A histidine set in a strand, among arginines and tyrosines and bordered by loops, marks the site considered here on an alginate lyase 2 domain-containing protein. The binder is a 69-residue minibinder with two helices and a C-terminal loop.

Target sequence: MQSFGNVTANGKIYLYPALPPADRLWVDENQHVHYWCSVQDDAAGTSQYPRTEGRQTLPGSSESFNWTPGSGRHAMAGRVRVQSAPSSGKVIIGQIHAVNAPNPFLMVTWWSGSVRIESRSSPLGLARTLLEKPVALAQTFEYSVQVDEGGELSVSLNELSANMAVGSGWKKFQFYFKAGAYVIDNKGKASEGGWVVYEEFEVVG

Starting binder sequence: LNLNKKYTAEITGEEAKELLSELQAALASKDKDKKKDMLDRITETLTGAIKFAIFGKGPDADDSDDDNN

A model of the two together, with the target as the first chain:
């Protein structure tokens, strides 16, 4: 949470130390972090779909933290569950995005009873599934994503793992992490949405 | 003013081949769920590229990425 000081929720950007409303982002009695995004929430900026999603910053700051792939070790890991999903069945819970890039480099997605970790080998290439595992709603799973000093992407999803090189077309970009509930749906009742619960969350680098 | 040409990424020959090949496979698929998933992924990629060319940002980027606030 401290390394994700800026949060987009219901079409607004909350800069550290400001927080979105407690019905969008809250910590429960077990220290689990809850993200809620309704399908009826506003999308921020030019986005098509709504999100309640944190953006990597310097710790305890509103200052964006971006990093060059291959310049150091950068990792994000979570122990997480999706309590509910919209009718589209698709909620993005984690990303590696790139500054001023057309598409994200990596997405961790719950889709219709499975979790996928997908990555693009180039900025305009299709996202390809690196790992996929059946995961029911309310079922806890673990994932990790890392880009190391050699420009190698390493991913894990429970017992599964995979590696690939960060494609050369990405080297001109700076990366950053995002995590939360990015709901790939904008139709339905306000009670419909994505409810993502991080039981544990860690960012390194 | 944001002049979107400053942020345009050029599509490579490999990317264009991949998109065309996957589109052809999707249109030929008899599996409704696989066809929809592939068409959605192609649409996402092209929408990102188009919005980036027009606005300098993709559909998944939010203002916090560019503004630094």
């Amino acid at each position: 949470m401290q390394s994700f000081g800026n949060v987009t929720a219901n079409g607004k950007i909350y800069l550290y130390p400001a927080l979105p409303p407690a019905d969008r982002l809250w910590v429960d009695e077990n220290q689990h972090v809850h993200y809620w995004c309704s399908v009826q929430d506003d999308a921020a900026g030019t986005s098509q779909y709504p999100r309640t999603e944190g953006r990597q910053t310097l710790p305890g700051s509103s200052e964006s933290f971006n990093w060059t792939p291959g310049s150091g070790r950068h990792a994000m890991a979570g122990r997480v569950r999706v309590q509910s999903a919209p009718s589209s069945g698709k909620v993005i819970i984690g990303q590696i995005h790139a500054v001023n890039a057309p598409n994200p480099f990596l997405m961790v997605t719950w889709w219709s009873g499975s979790v996928r970790i997908e990555s693009r080998s180039s900025p305009l290439g299709l996202a390809r599934t690196l790992l996929e595992k059946p995961v029911a709603l309310a079922q806890t799973f673990e994932y990790s994503v890392q880009v190391d000093e050699g420009g190698e992407l390493s991913v894990s999803l429970n017992e599964l793992s995979a590696n690939m090189a960060v494609g050369s077309g990405w080297k001109k970009f700076q990366f950053y992490f995002k995590a939360g509930a990015y709901v790939i749906d904008n139709k339905g009742k306000a009670s419909e949405g994505g409810w993502v619960v991080y039981e544990e969350f860690e960012v390194v680098g | 003013l944001n002049l979107n040409k400053k942020y345009t990424a050029e599509i490579t020959g490999e990317e264009a081949k991949e998109l065309l090949s996957e589109l052809q496979a999707a249109l030929a698929s008899k599996d409704k769920d696989k066809k929809k998933d592939m068409l959605d992924r192609i649409t996402e990629t092209l929408t990102g590229a188009i919005k980036f060319a027009i606005f300098g940002k993709g559909p998944d980027a939010d203002d916090s990425d560019d503004d630094n606030n």

Each candidate makes one edit to the running best and is compared with it. All structures and outcomes are computed predictions, and none has been tested experimentally.

## Candidate 1: D63→P

With D63→P, in the binder's C-terminal loop, predicted affinity increases greatly. The starting design has no reliable placement on the target, whereas P63 nestles against target T8, I13, A44 and R51. Proline probably helps by offering these side chains a nonpolar ring and by restricting a flexible backbone. This candidate becomes the running best.

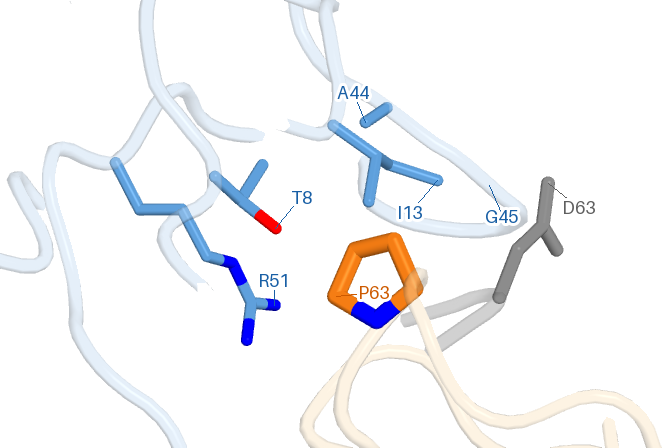
D63→P is shown with the old side chain in gray, the new one in orange, and target T8, I13, A44, G45 and R51 in blue. Dashes in these pictures mark polar contacts in a single prediction; the description keeps to bonds found in a majority of the models.

## Candidate 2: L19→F

L19→F, in helix 1, is predicted to impair binding severely. The leucine rests against target L126, but the phenylalanine only grazes target L124. Binder E15 and E18 lose their hydrogen bonds to the backbone of that target loop, and E18 also stops touching L126, although binder Y7 gains contact with target F173. The ring may be too bulky for the helix to sit closely. L19 stays.

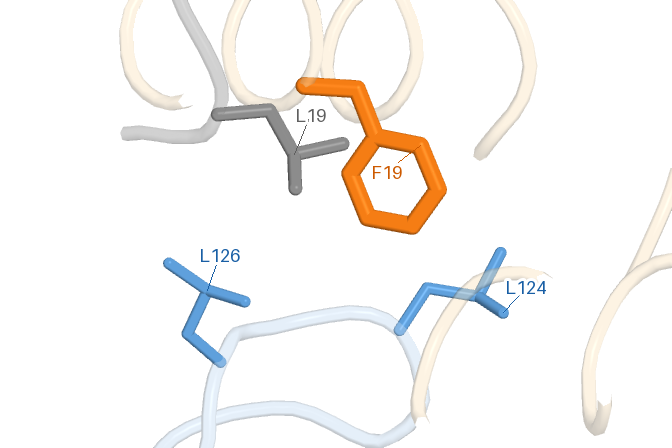
L19→F is shown beside target L124 and L126.

## Candidate 3: E22→A

E22→A, also in helix 1, is computed to be favorable. The glutamate lies against target L126 and R128 and forms a salt bridge with the latter, while alanine merely brushes L126. Binder A49 gains contact with target L124, and binder I42 loses contact with L126. The helices may settle more comfortably, but the contacts do not clearly explain the gain. The edit is carried forward.

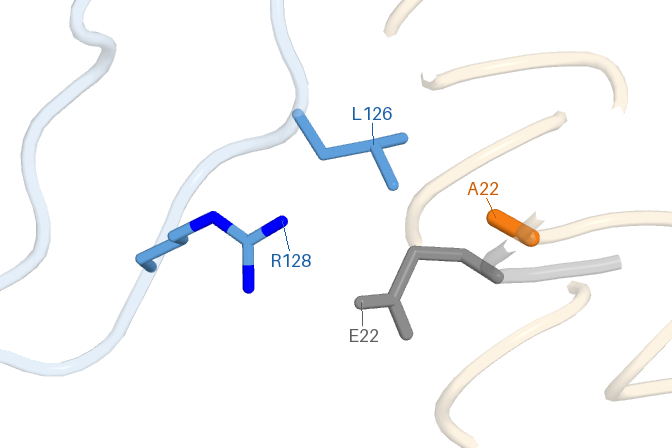
E22→A appears with target L126 and R128.

## Candidate 4: D37→E

D37→E, in helix 2, leaves predicted affinity essentially unchanged. Both side chains form a salt bridge with target R116, which suggests that this charge pair tolerates an extra methylene group without profiting from it. The running best retains D37.

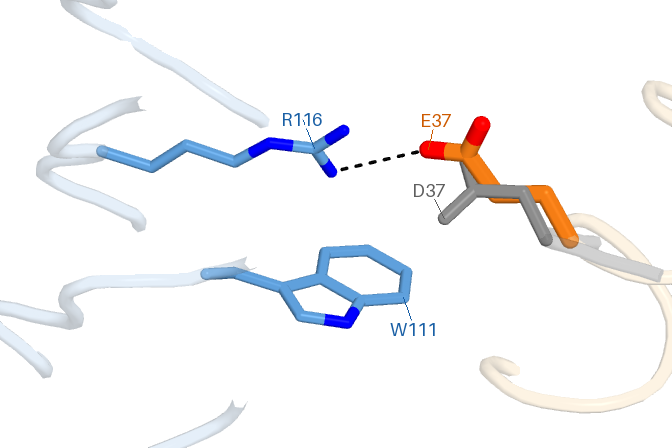
D37→E is drawn with target W111 and R116.

## Candidate 5: L19→E

The candidate carrying L19→E in helix 1 is predicted to bind far worse. Where leucine contacts target L126, the glutamate variant yields no dependable arrangement of the complex, so its contacts cannot be read. A plausible cause is the cost of stripping water from a carboxylate beside a hydrophobic partner. The edit is dropped.

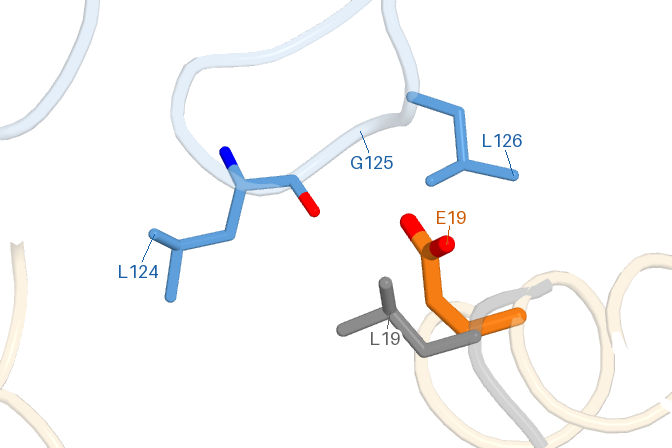
L19→E is laid onto the earlier design's pose, beside target L124, G125 and L126.

## Candidate 6: E15→W

Predicted affinity decreases sharply with E15→W in helix 1. E15 lies along target S122 and L124, hydrogen bonding to S122 and to the backbone of L124. With tryptophan, the binder's placement becomes uncertain. The large indole cannot accept hydrogen bonds as a carboxylate does, which may deprive the helix of an anchor. E15 is kept.

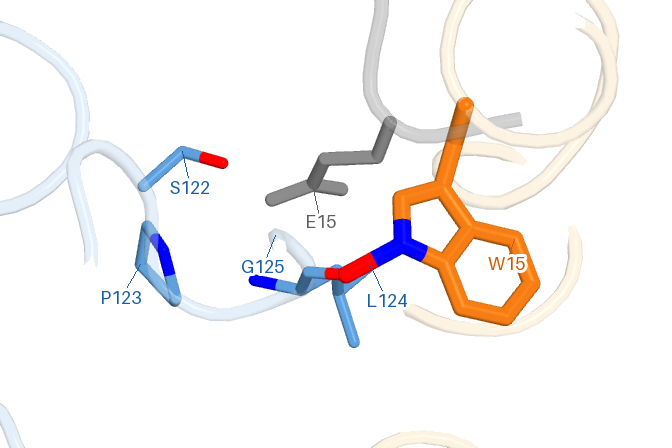
E15→W is shown with target S122, P123, L124 and G125.

## Candidate 7: T45→Q

T45→Q, in helix 2, is computed to be strongly unfavorable. Both residues hydrogen bond to target R120 and touch target L124. Glutamine also reaches the L124 backbone and target L126, and binder D60 gains a backbone hydrogen bond to target H97. However, the backbone bond from position 45 to target N103 disappears, as does the contact of binder A49 with L124. The longer side chain may disturb the seating of the helix, and T45 remains.

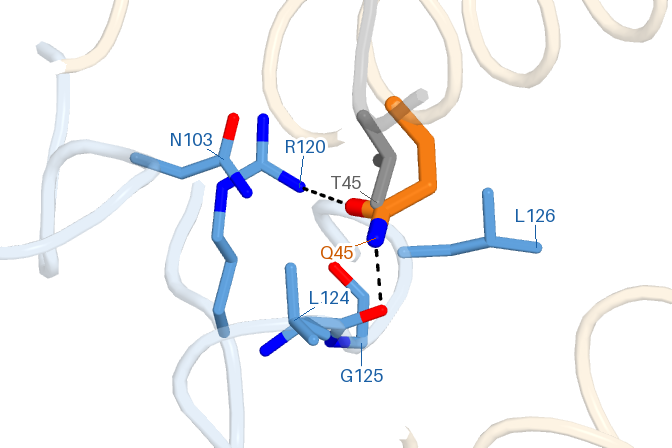
T45→Q appears among target N103, R120, L124, G125 and L126.

## Candidate 8: G58→I

G58→I, in the C-terminal loop, is predicted to impair binding. Glycine lightly touches target T46, A101 and P102, whereas isoleucine finds no consistent partner. Binder D67 gains salt bridges with target R51 and K178, but binder S64 leaves target I13. The loop may need a backbone conformation that is easier for glycine than for a branched residue. The running best is unchanged.

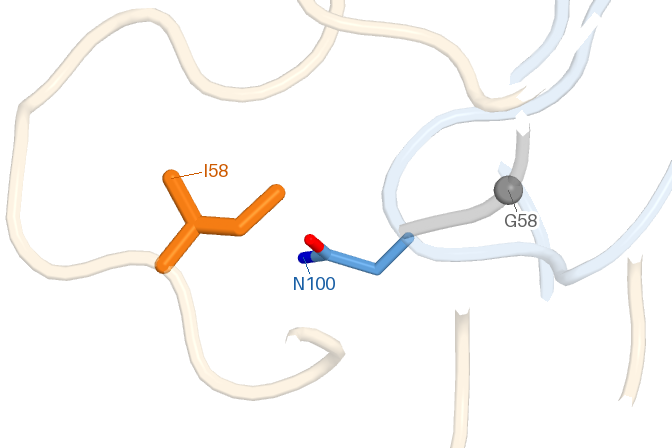
G58→I is shown near target N100, with the old binder laid onto the new pose.

## Candidate 9: A61→V

With A61→V in the same loop, the design is predicted to bind worse. The backbone of A61 hydrogen bonds to target H97, while valine makes no lasting contact with the target. Branching close to the main chain probably hinders the approach that this bond requires. Alanine is retained.

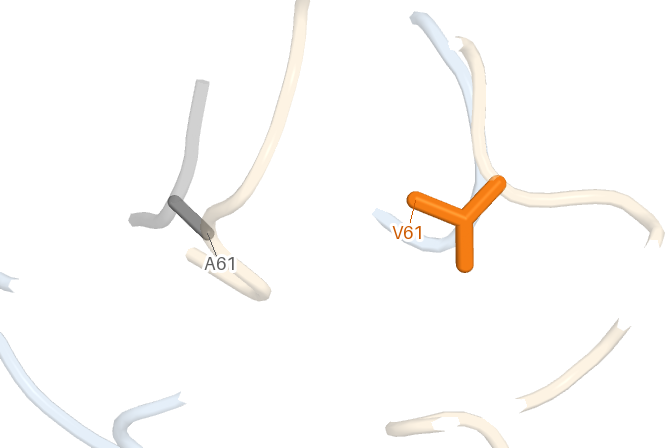
A61→V is shown with the old binder laid onto the new pose and no target residue near enough to draw.

## Candidate 10: F52→N

F52→N, in helix 2, is predicted to improve binding. Phenylalanine spans target N100, A101 and P102, and asparagine touches only P102. In the binder's C-terminal loop, P59, D60 and P63 gain contacts with target S47, M107 and G45, respectively, although binder E18 loses its hydrogen bond to the target L126 backbone. The smaller residue may allow the C-terminal loop to lie closer to the target. This candidate is the new running best.

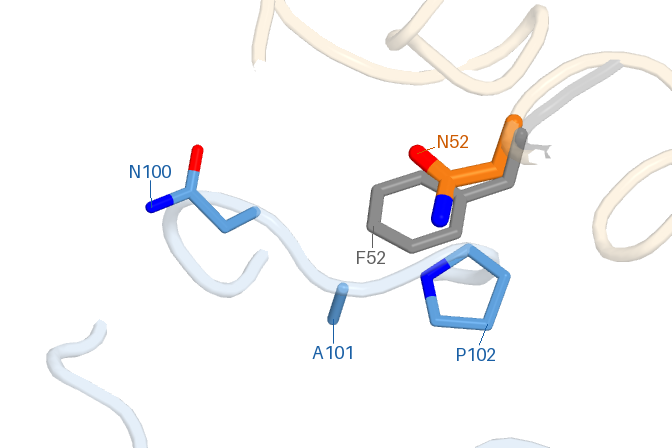
F52→N is drawn beside target N100, A101 and P102.

## Candidate 11: D62→K

The charge reversal D62→K, in the C-terminal loop, causes a large decrease in predicted affinity. D62 sits against target R55, Y176 and K178, with a backbone hydrogen bond to Y176. Lysine holds no stable contact, the binder shifts, and its K57 and G58 lose their backbone bonds to target T46. Although the acidic target E53 is close to D62, the two basic neighbors appear to matter more. D62 stays.

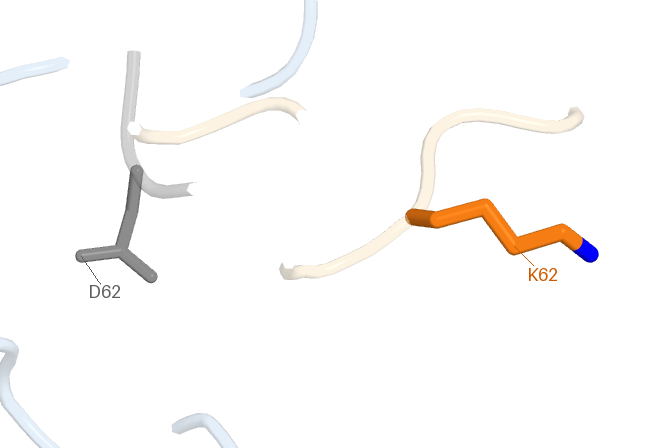
D62→K is shown with the old binder laid onto the new pose, where no target residue is within drawing range.

## Candidate 12: L19→H

L19→H, in helix 1, is computed to be highly unfavorable. Histidine preserves the contact with target L126 and adds a hydrogen bond to the target L124 backbone. Binder A9, E18 and I42 also gain contacts, but binder P59, D60 and P63 lose those acquired with F52→N. The local contacts do not explain the result, though the three substitutions together suggest a preference for an aliphatic side chain of leucine's size. The edit is not kept.

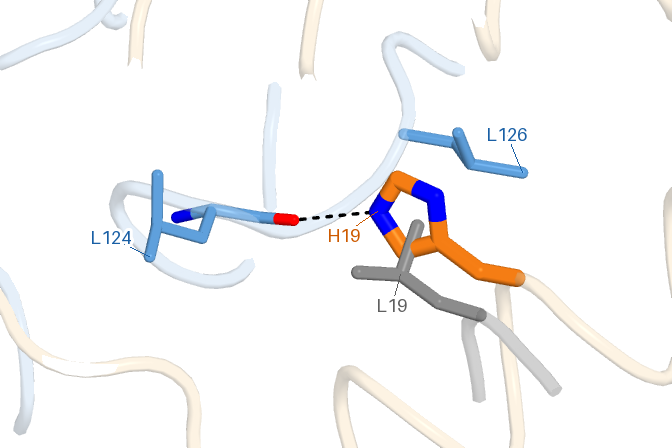
L19→H appears next to target L124 and L126.

## Candidate 13: E15→Y

The helix 1 edit E15→Y gives a candidate predicted to bind much worse. Tyrosine still lies against target S122 and L124 but makes neither of the glutamate's hydrogen bonds. Binder E18 loses its salt bridge with target R128 and binder A49 leaves L124, while binder Y7 meets target F173. As with tryptophan, aromatic bulk seems a poor substitute for the carboxylate. The running best keeps E15.

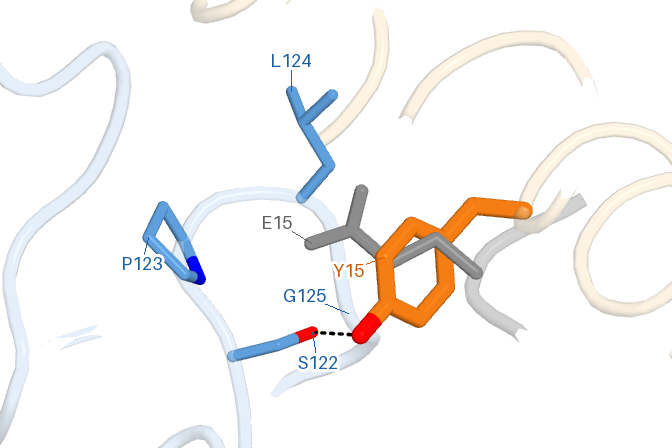
E15→Y is drawn with target S122, P123, L124 and G125.

## Candidate 14: D65→M

D65→M, in the C-terminal loop, is predicted to impair binding greatly. Aspartate forms a salt bridge with target R55 and a hydrogen bond with target Y176, whereas methionine just skims target I13. The binder moves, and its K51, K57 and G58 lose contacts with target T46. A new salt bridge from binder D67 to target K178 apparently cannot replace the polar anchor, and D65 is retained.

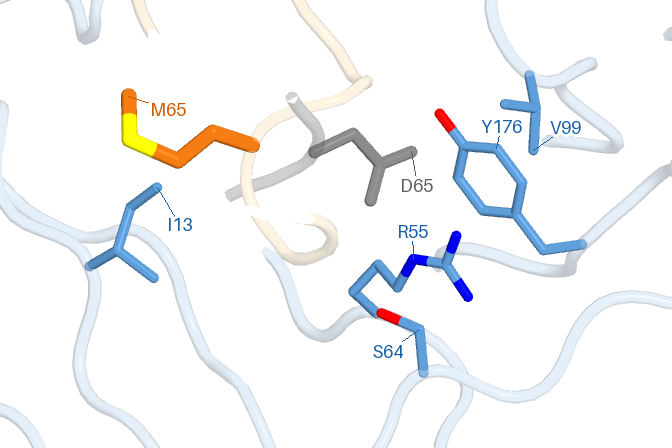
D65→M is shown with target I13, R55, S64, V99 and Y176.

## Candidate 15: A61→I

Predicted affinity decreases steeply with the loop edit A61→I. In the running best, the A61 backbone hydrogen bonds to both target R51 and H97, while isoleucine maintains no contact. The binder is displaced, its K57 and G58 lose their bonds to target T46, and its P59 leaves target S47. Together with the valine result, this suggests little room for branching here. The edit is discarded.

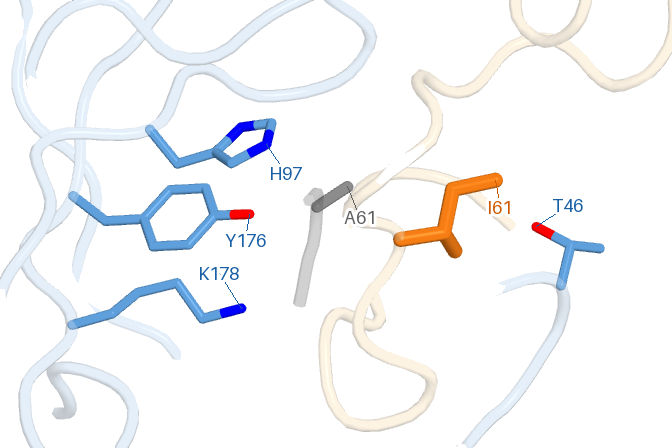
A61→I appears with target T46, H97, Y176 and K178.

## The resulting design

The overall best is candidate 10, which combines D63→P, E22→A and F52→N. It has a confidently modelled interface and is predicted to bind far better than the start.

Final binder sequence: LNLNKKYTAEITGEEAKELLSALQAALASKDKDKKKDMLDRITETLTGAIKNAIFGKGPDADPSDDDNN

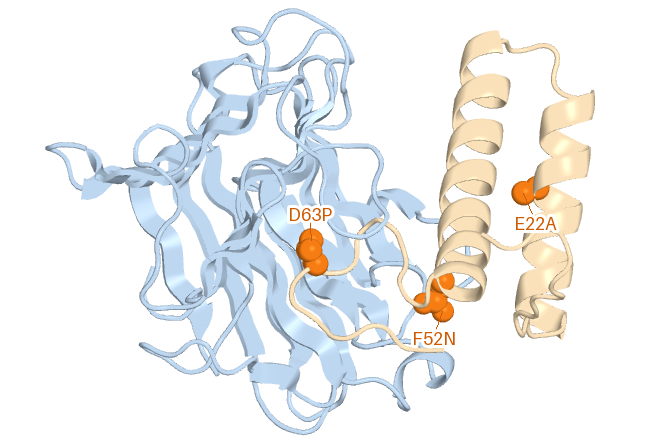
The whole complex is shown with the target in pale blue, the binder in pale orange, and the side chains from E22→A, F52→N and D63→P as orange spheres.

## What the predictions favor

The predictions favor a binder loop that lies close enough to hydrogen bond through its backbone, from K57 to D62, with target T46, R51, H97, Y176, K178 and Y182. Small residues suit binder positions 58 and 61, and aspartates suit 62 and 65, near target R55. Proline at 63, against target T8 and I13, gives the largest predicted gain.

On the binder's helices, the preferred residues facing the target stretch from R120 to L126 are a hydrogen-bonding glutamate at 15, an aliphatic leucine at 19 and a compact threonine at 45. The smaller alanine at 22 and asparagine at 52 are favored despite making fewer direct contacts, and either acidic residue serves at 37.

The predictions argue against aromatic residues at binder position 15, rings or a negative charge at 19, the longer glutamine at 45, branched side chains at 58 or 61, and loss of the carboxylate at 62 or 65.